# Mutations of a minibinder against a bacterial NUDIX hydrolase

The target was a bacterial NUDIX hydrolase.

Target sequence: MTTPLATPPPPGGQPTQPVTARRRYPDAPLVGVGVAVFDGAGRVLLVQRGNPPRAGQWGLPGGLVDLGERLVDAARREVNEECAVEVEIGGIVGTFEPIERDAAGRIEYHYVVIDFWARLRDGTAQAQDDAAAVAWAAMADLDAYQLQPDSRRVVEDAFQAWSAA

Starting binder sequence: PILFPTARDIREEVYALRPLVEAGKMTLEEAWEVMKKLFPNVDPEELLYDFAKHSYPPELKEAGFPVPPLIPWR

All structures and effects on binding described here were predicted computationally, and none was measured.

## 1. p.Val67Ile and p.Trp73Ile

Together, p.Val67Ile and p.Trp73Ile improved predicted binding over the starting binder. In the binder's C-terminal loop, Trp73 had rested on target Phe96, Pro98 and Tyr111, whereas Ile73 lay against Gly63, Leu64, Tyr111 and Val113, a largely nonpolar patch that may suit a compact aliphatic side chain. Ile67 also reached target Pro52, which valine had not steadily touched. Either mutation could have been responsible, and both entered the working design.

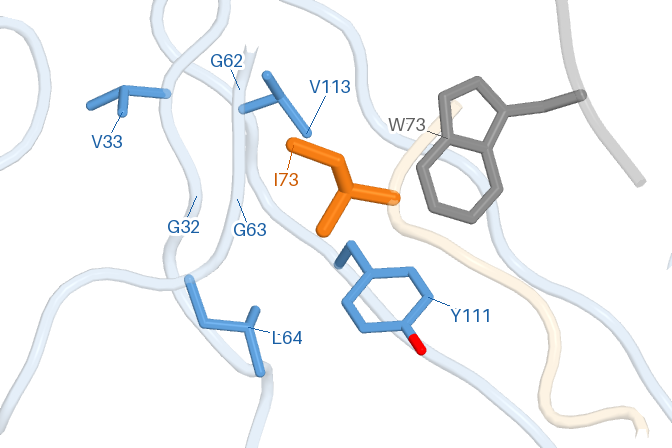
The p.Trp73Ile site, with the old side chain (gray) overlaid on the new pose (orange) near target Gly63, Leu64, Tyr111 and Val113 (blue). Here and below, any dashes link polar atoms that lie close in one sampled model; the text follows the consensus of the predictions, so the two can differ.

## 2. p.Pro72Ala

Predicted binding was reduced by p.Pro72Ala. The loop proline had packed against target Arg49 and Pro53, which alanine only grazed, and neighbouring binder residues also lost contacts. The ring probably supplied both surface and rigidity, and it was retained.

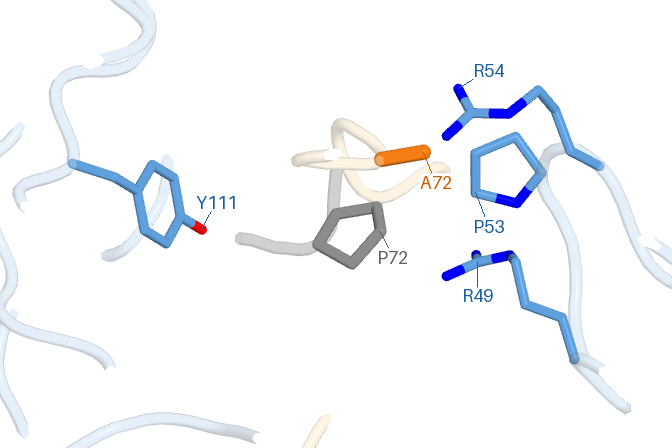
The p.Pro72Ala site beside target Arg49, Pro53 and Arg54.

## 3. p.Asp50Glu and p.Ile67Phe

Combining p.Asp50Glu with p.Ile67Phe reduced predicted binding, and neither was kept. Glu50, in helix 3, preserved the salt bridge to target Arg23. Phe67 touched target Asn51 as well as Pro52, but binder residues 70, 72 and 73 lost contacts, suggesting a less well seated loop.

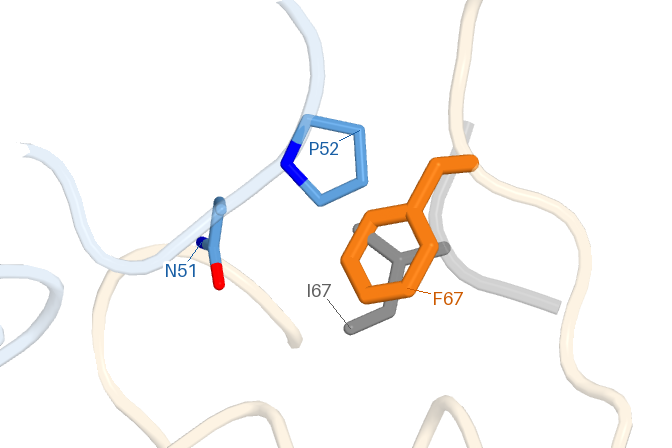
The p.Ile67Phe site with target Asn51 and Pro52.

## 4. p.Glu46Ile and p.Leu70Ile

With p.Glu46Ile and p.Leu70Ile, predicted binding was reduced. Glu46, in helix 3, had formed a salt bridge with target Arg23 and hydrogen-bonded to its backbone, which an isoleucine side chain cannot do. Loop residue 70 exchanged packing against target Arg23 and Arg24 for backbone hydrogen bonds to Arg49 and Pro52. Both mutations thus withdrew from Arg23, a plausible cost, and were discarded.

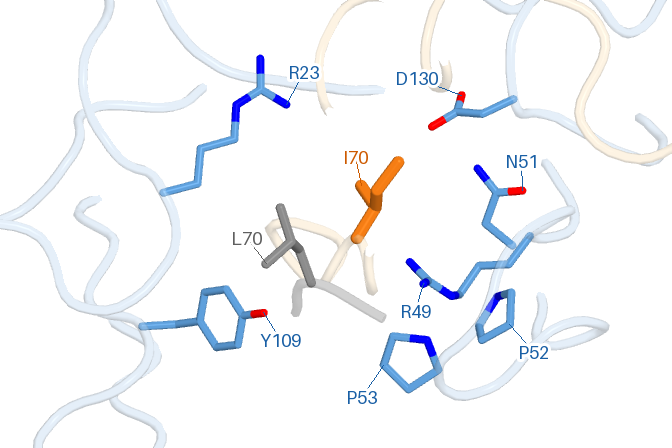
The p.Leu70Ile site among target Arg23, Arg49 and Pro52.

## 5. p.Glu46Ala and p.Leu70Met

The design carrying p.Glu46Ala and p.Leu70Met showed reduced predicted binding and was set aside. Alanine gave up the glutamate's polar bonds to target Arg23, while Met70 only brushed the target where leucine had packed. The missing charge was a likely cause, although it was not tested alone.

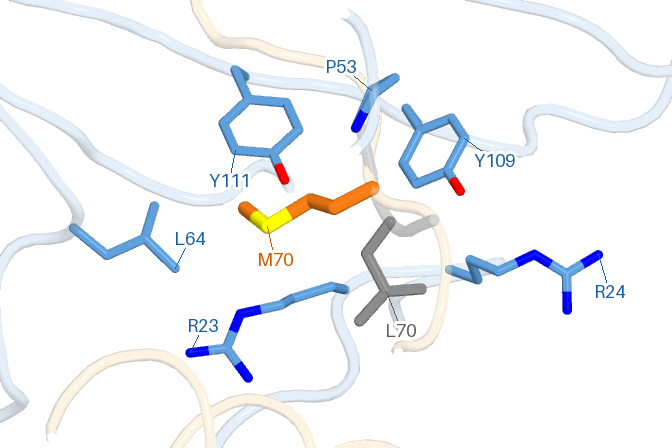
The p.Leu70Met site near target Arg23, Pro53 and Tyr109.

## 6. p.Thr6Tyr and p.Pro72Ala

Pairing p.Thr6Tyr with p.Pro72Ala reduced predicted binding. In the N-terminal loop, Thr6 had skimmed target Thr20, and tyrosine found no stable partner. Ala72 again lost the packing against target Arg49 and Pro53, which, given design 2, may have sufficed. Neither was adopted.

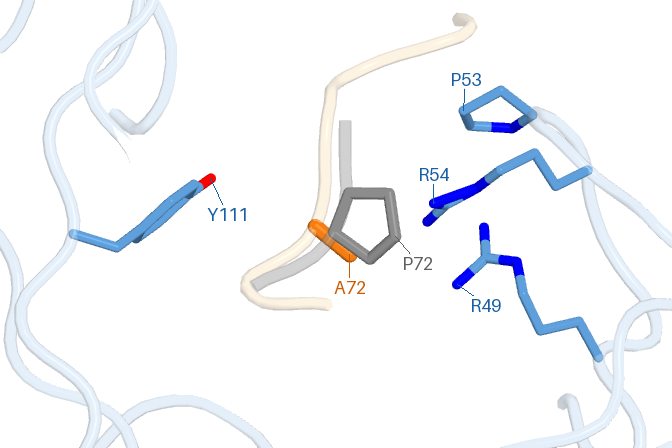
The p.Pro72Ala site with target Arg49, Pro53 and Tyr111.

## 7. p.Pro58Lys and p.Leu70Met

Predicted binding improved with p.Pro58Lys and p.Leu70Met, and both joined the working design. Residue 58, in helix 4, had no lasting target contact before or after. The flexible Met70 spanned target Arg23 and Tyr109, where leucine had touched Arg23 and Arg24. Credit could not be divided, but the result pointed further to the loss of binder Glu46 as the liability in design 5.

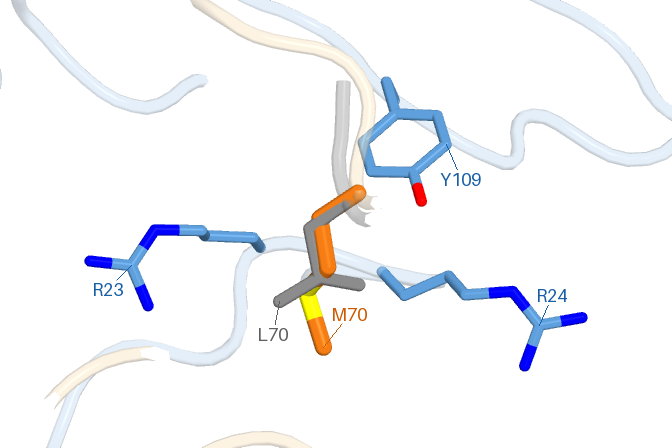
The p.Leu70Met site beside target Arg23, Arg24 and Tyr109.

## 8. p.Pro5Val and p.Ile73Val

Introducing p.Pro5Val and p.Ile73Val reduced predicted binding, so both were dropped. Val5 lacked the backbone hydrogen bonding between the loop proline and target Thr20. Val73 kept isoleucine's partners, though perhaps filling the space less fully, and binder Arg74 lost its bonds to target Arg54 and Asp150.

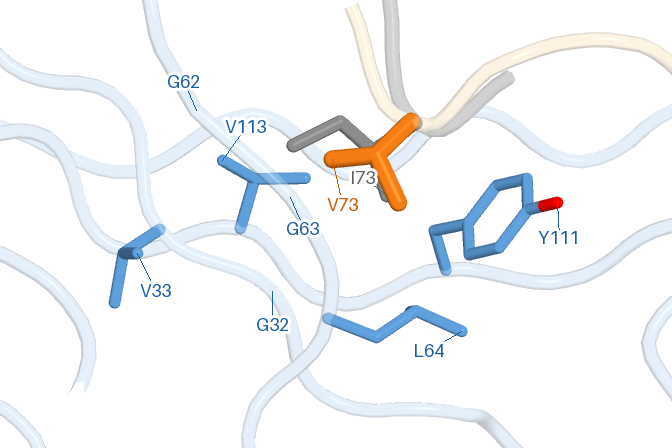
The p.Ile73Val site among target Gly63, Leu64, Tyr111 and Val113.

## 9. p.Met70Leu and p.Ile71Pro

The mutations p.Met70Leu and p.Ile71Pro greatly reduced predicted binding and were not kept. Both loop positions retained their packing partners, but residue 71 lost its backbone hydrogen bonds to target Tyr109 and Tyr111. Proline lacks an amide hydrogen and restricts the backbone, making it the likelier cause.

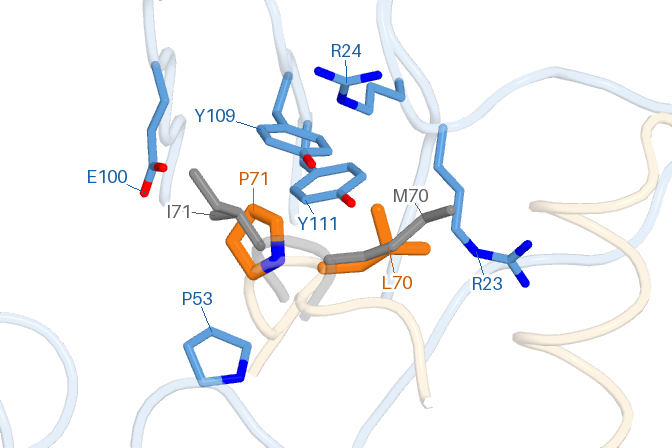
The p.Met70Leu and p.Ile71Pro sites with target Arg23, Glu100, Tyr109 and Tyr111.

## 10. p.Lys53Met and p.Arg74His

Predicted binding was reduced after p.Lys53Met and p.Arg74His. Met53, in helix 3, kept the backbone hydrogen bond to target Asp130 but not the salt bridge. At the C-terminus, His74 hydrogen-bonded to target Asp115 and Ser151, replacing arginine's salt bridges to Asp115 and Asp150. These acidic sites probably preferred positive partners, and both original residues stayed.

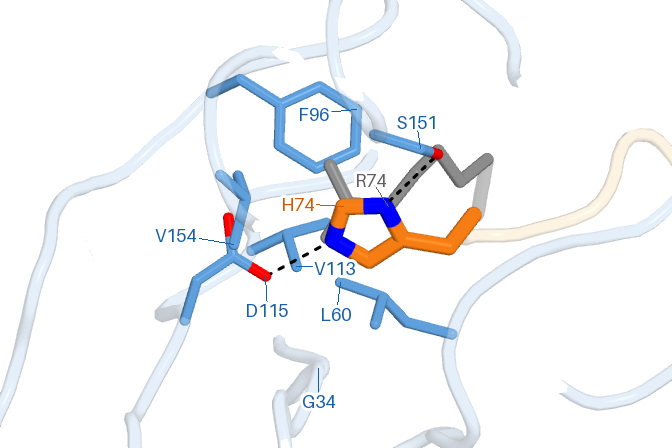
The p.Arg74His site near target Phe96, Asp115 and Ser151.

## 11. p.Ile71Val

On its own, p.Ile71Val left predicted binding essentially unchanged. Valine lost the packing against target Glu100 but preserved the backbone hydrogen bonds to Tyr109 and Tyr111. Alongside design 9, this suggested that the backbone mattered more here than side-chain length. The working design kept isoleucine.

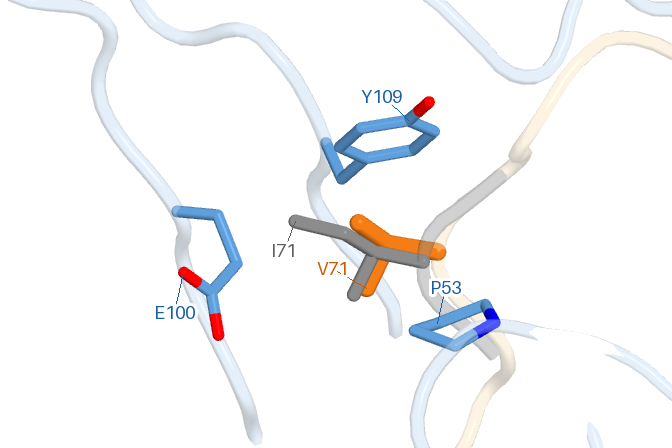
The p.Ile71Val site beside target Pro53, Glu100 and Tyr109.

## 12. p.Arg8Ser and p.Lys53Gly

With p.Arg8Ser and p.Lys53Gly, predicted binding was sharply reduced, and the pair was rejected. The binder could not be placed reliably, leaving its new contacts unknown. Arg8, in helix 1, had only grazed target Asp66. Glycine removed the charge that had paired with target Asp130 and might also have destabilised helix 3.

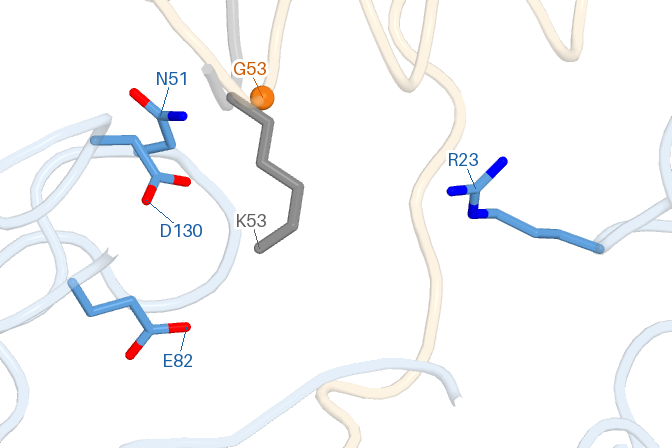
The p.Lys53Gly site with target Arg23, Asn51, Glu82 and Asp130.

## 13. p.Arg8Asn

The single mutation p.Arg8Asn greatly reduced predicted binding. Asparagine, like arginine, made only marginal contact with target Asp66, while binder Pro5 lost a backbone hydrogen bond to target Thr20. The contacts did not explain so large an effect, although attraction to the nearby acidic surface may have mattered. Arg8 remained.

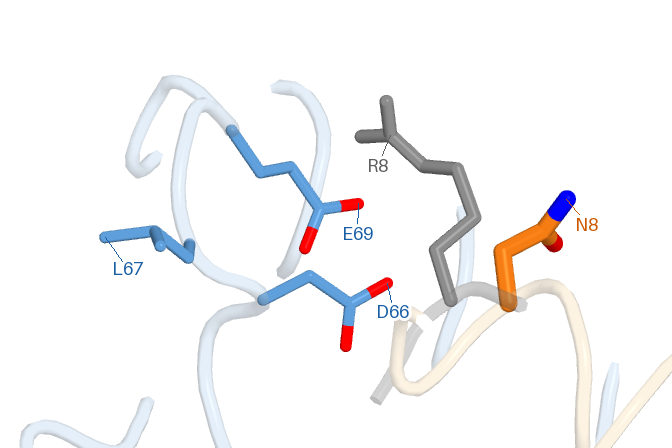
The p.Arg8Asn site near target Asp66, Leu67 and Glu69.

## 14. p.Arg8Gln and p.Pro69Leu

Together, p.Arg8Gln and p.Pro69Leu reduced predicted binding and were discarded. Leu69 extended the loop's contact from target Pro52 to Pro53, but binder Pro5, Tyr15 and Glu46 lost interactions. The result was again consistent with a need for positive charge at position 8, although glutamine still brushed target Asp66.

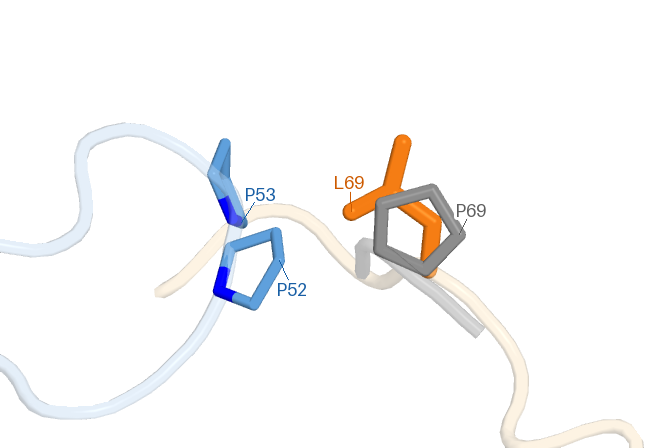
The p.Pro69Leu site beside target Pro52 and Pro53.

## 15. p.Arg18Gln and p.Val42Ile

Predicted binding was about the same with p.Arg18Gln and p.Val42Ile, and neither was carried forward. Gln18, in helix 1, lost the salt bridge to target Asp129, while the larger loop residue Ile42 settled against target Thr20. The effects may have cancelled, or both may have been small.

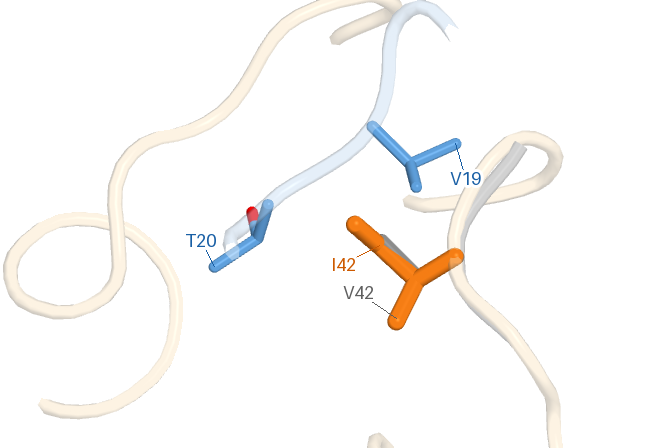
The p.Val42Ile site with target Val19 and Thr20.

## 16. p.Asp9Glu

The mutation p.Asp9Glu improved predicted binding and was adopted. Neither residue steadily touched the target, so the effect was presumably indirect, perhaps through glutamate's greater helix propensity in helix 1. Elsewhere, binder Ala52, Lys53 and Pro57 gained contacts with target Asn51, Glu82 and Gly50, respectively, while binder Pro72 lost its packing against target Arg49.

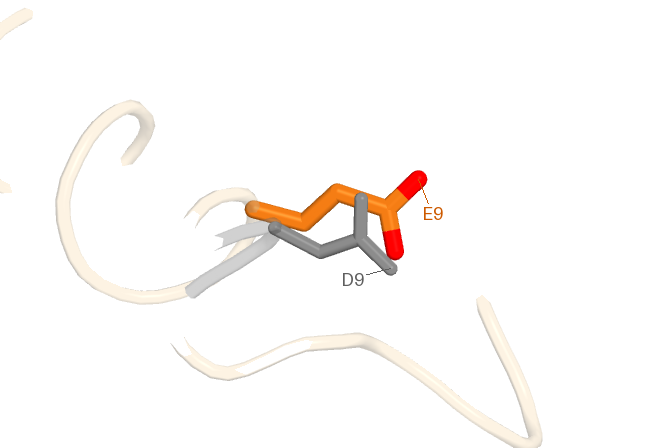
The p.Asp9Glu site, with no target residue near enough to be drawn.

## The final design and the target's preferences

Design 16 was the best overall, with predicted binding greatly improved over the start and a confidently modelled interface. It carried p.Asp9Glu, p.Pro58Lys, p.Val67Ile, p.Leu70Met and p.Trp73Ile.

Final binder sequence: PILFPTAREIREEVYALRPLVEAGKMTLEEAWEVMKKLFPNVDPEELLYDFAKHSYPKELKEAGFPIPPMIPIR

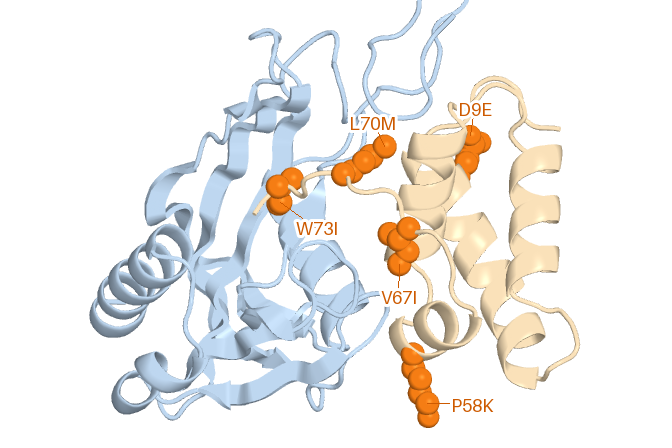
The final complex, with the target pale blue, the binder pale orange and the mutated side chains as orange spheres.

The predictions favoured complementary charges. Acidic binder residues 43, 45, 46 and 50 met target Arg22, Arg23 and Arg24. Basic binder residues met target carboxylates: Arg8 paired with Asp66 in the final model, the untested Arg11 with Asp66 and Glu81, Lys53 with Glu82 and Asp130, and Arg74 with Asp115 and Asp150.

They also favoured a closely fitted C-terminal loop, with isoleucine at 67 and 73, methionine at 70, proline at 72, and isoleucine or valine at 71, its backbone free to hydrogen-bond. Away from the contacts, glutamate was preferred to aspartate at 9.

The clearest changes to avoid, each isolated in the predictions, were asparagine at 8 and alanine at 72. Paired mutations argued, less directly, against proline at 71 and against removing the charges at 46, 53 and 74.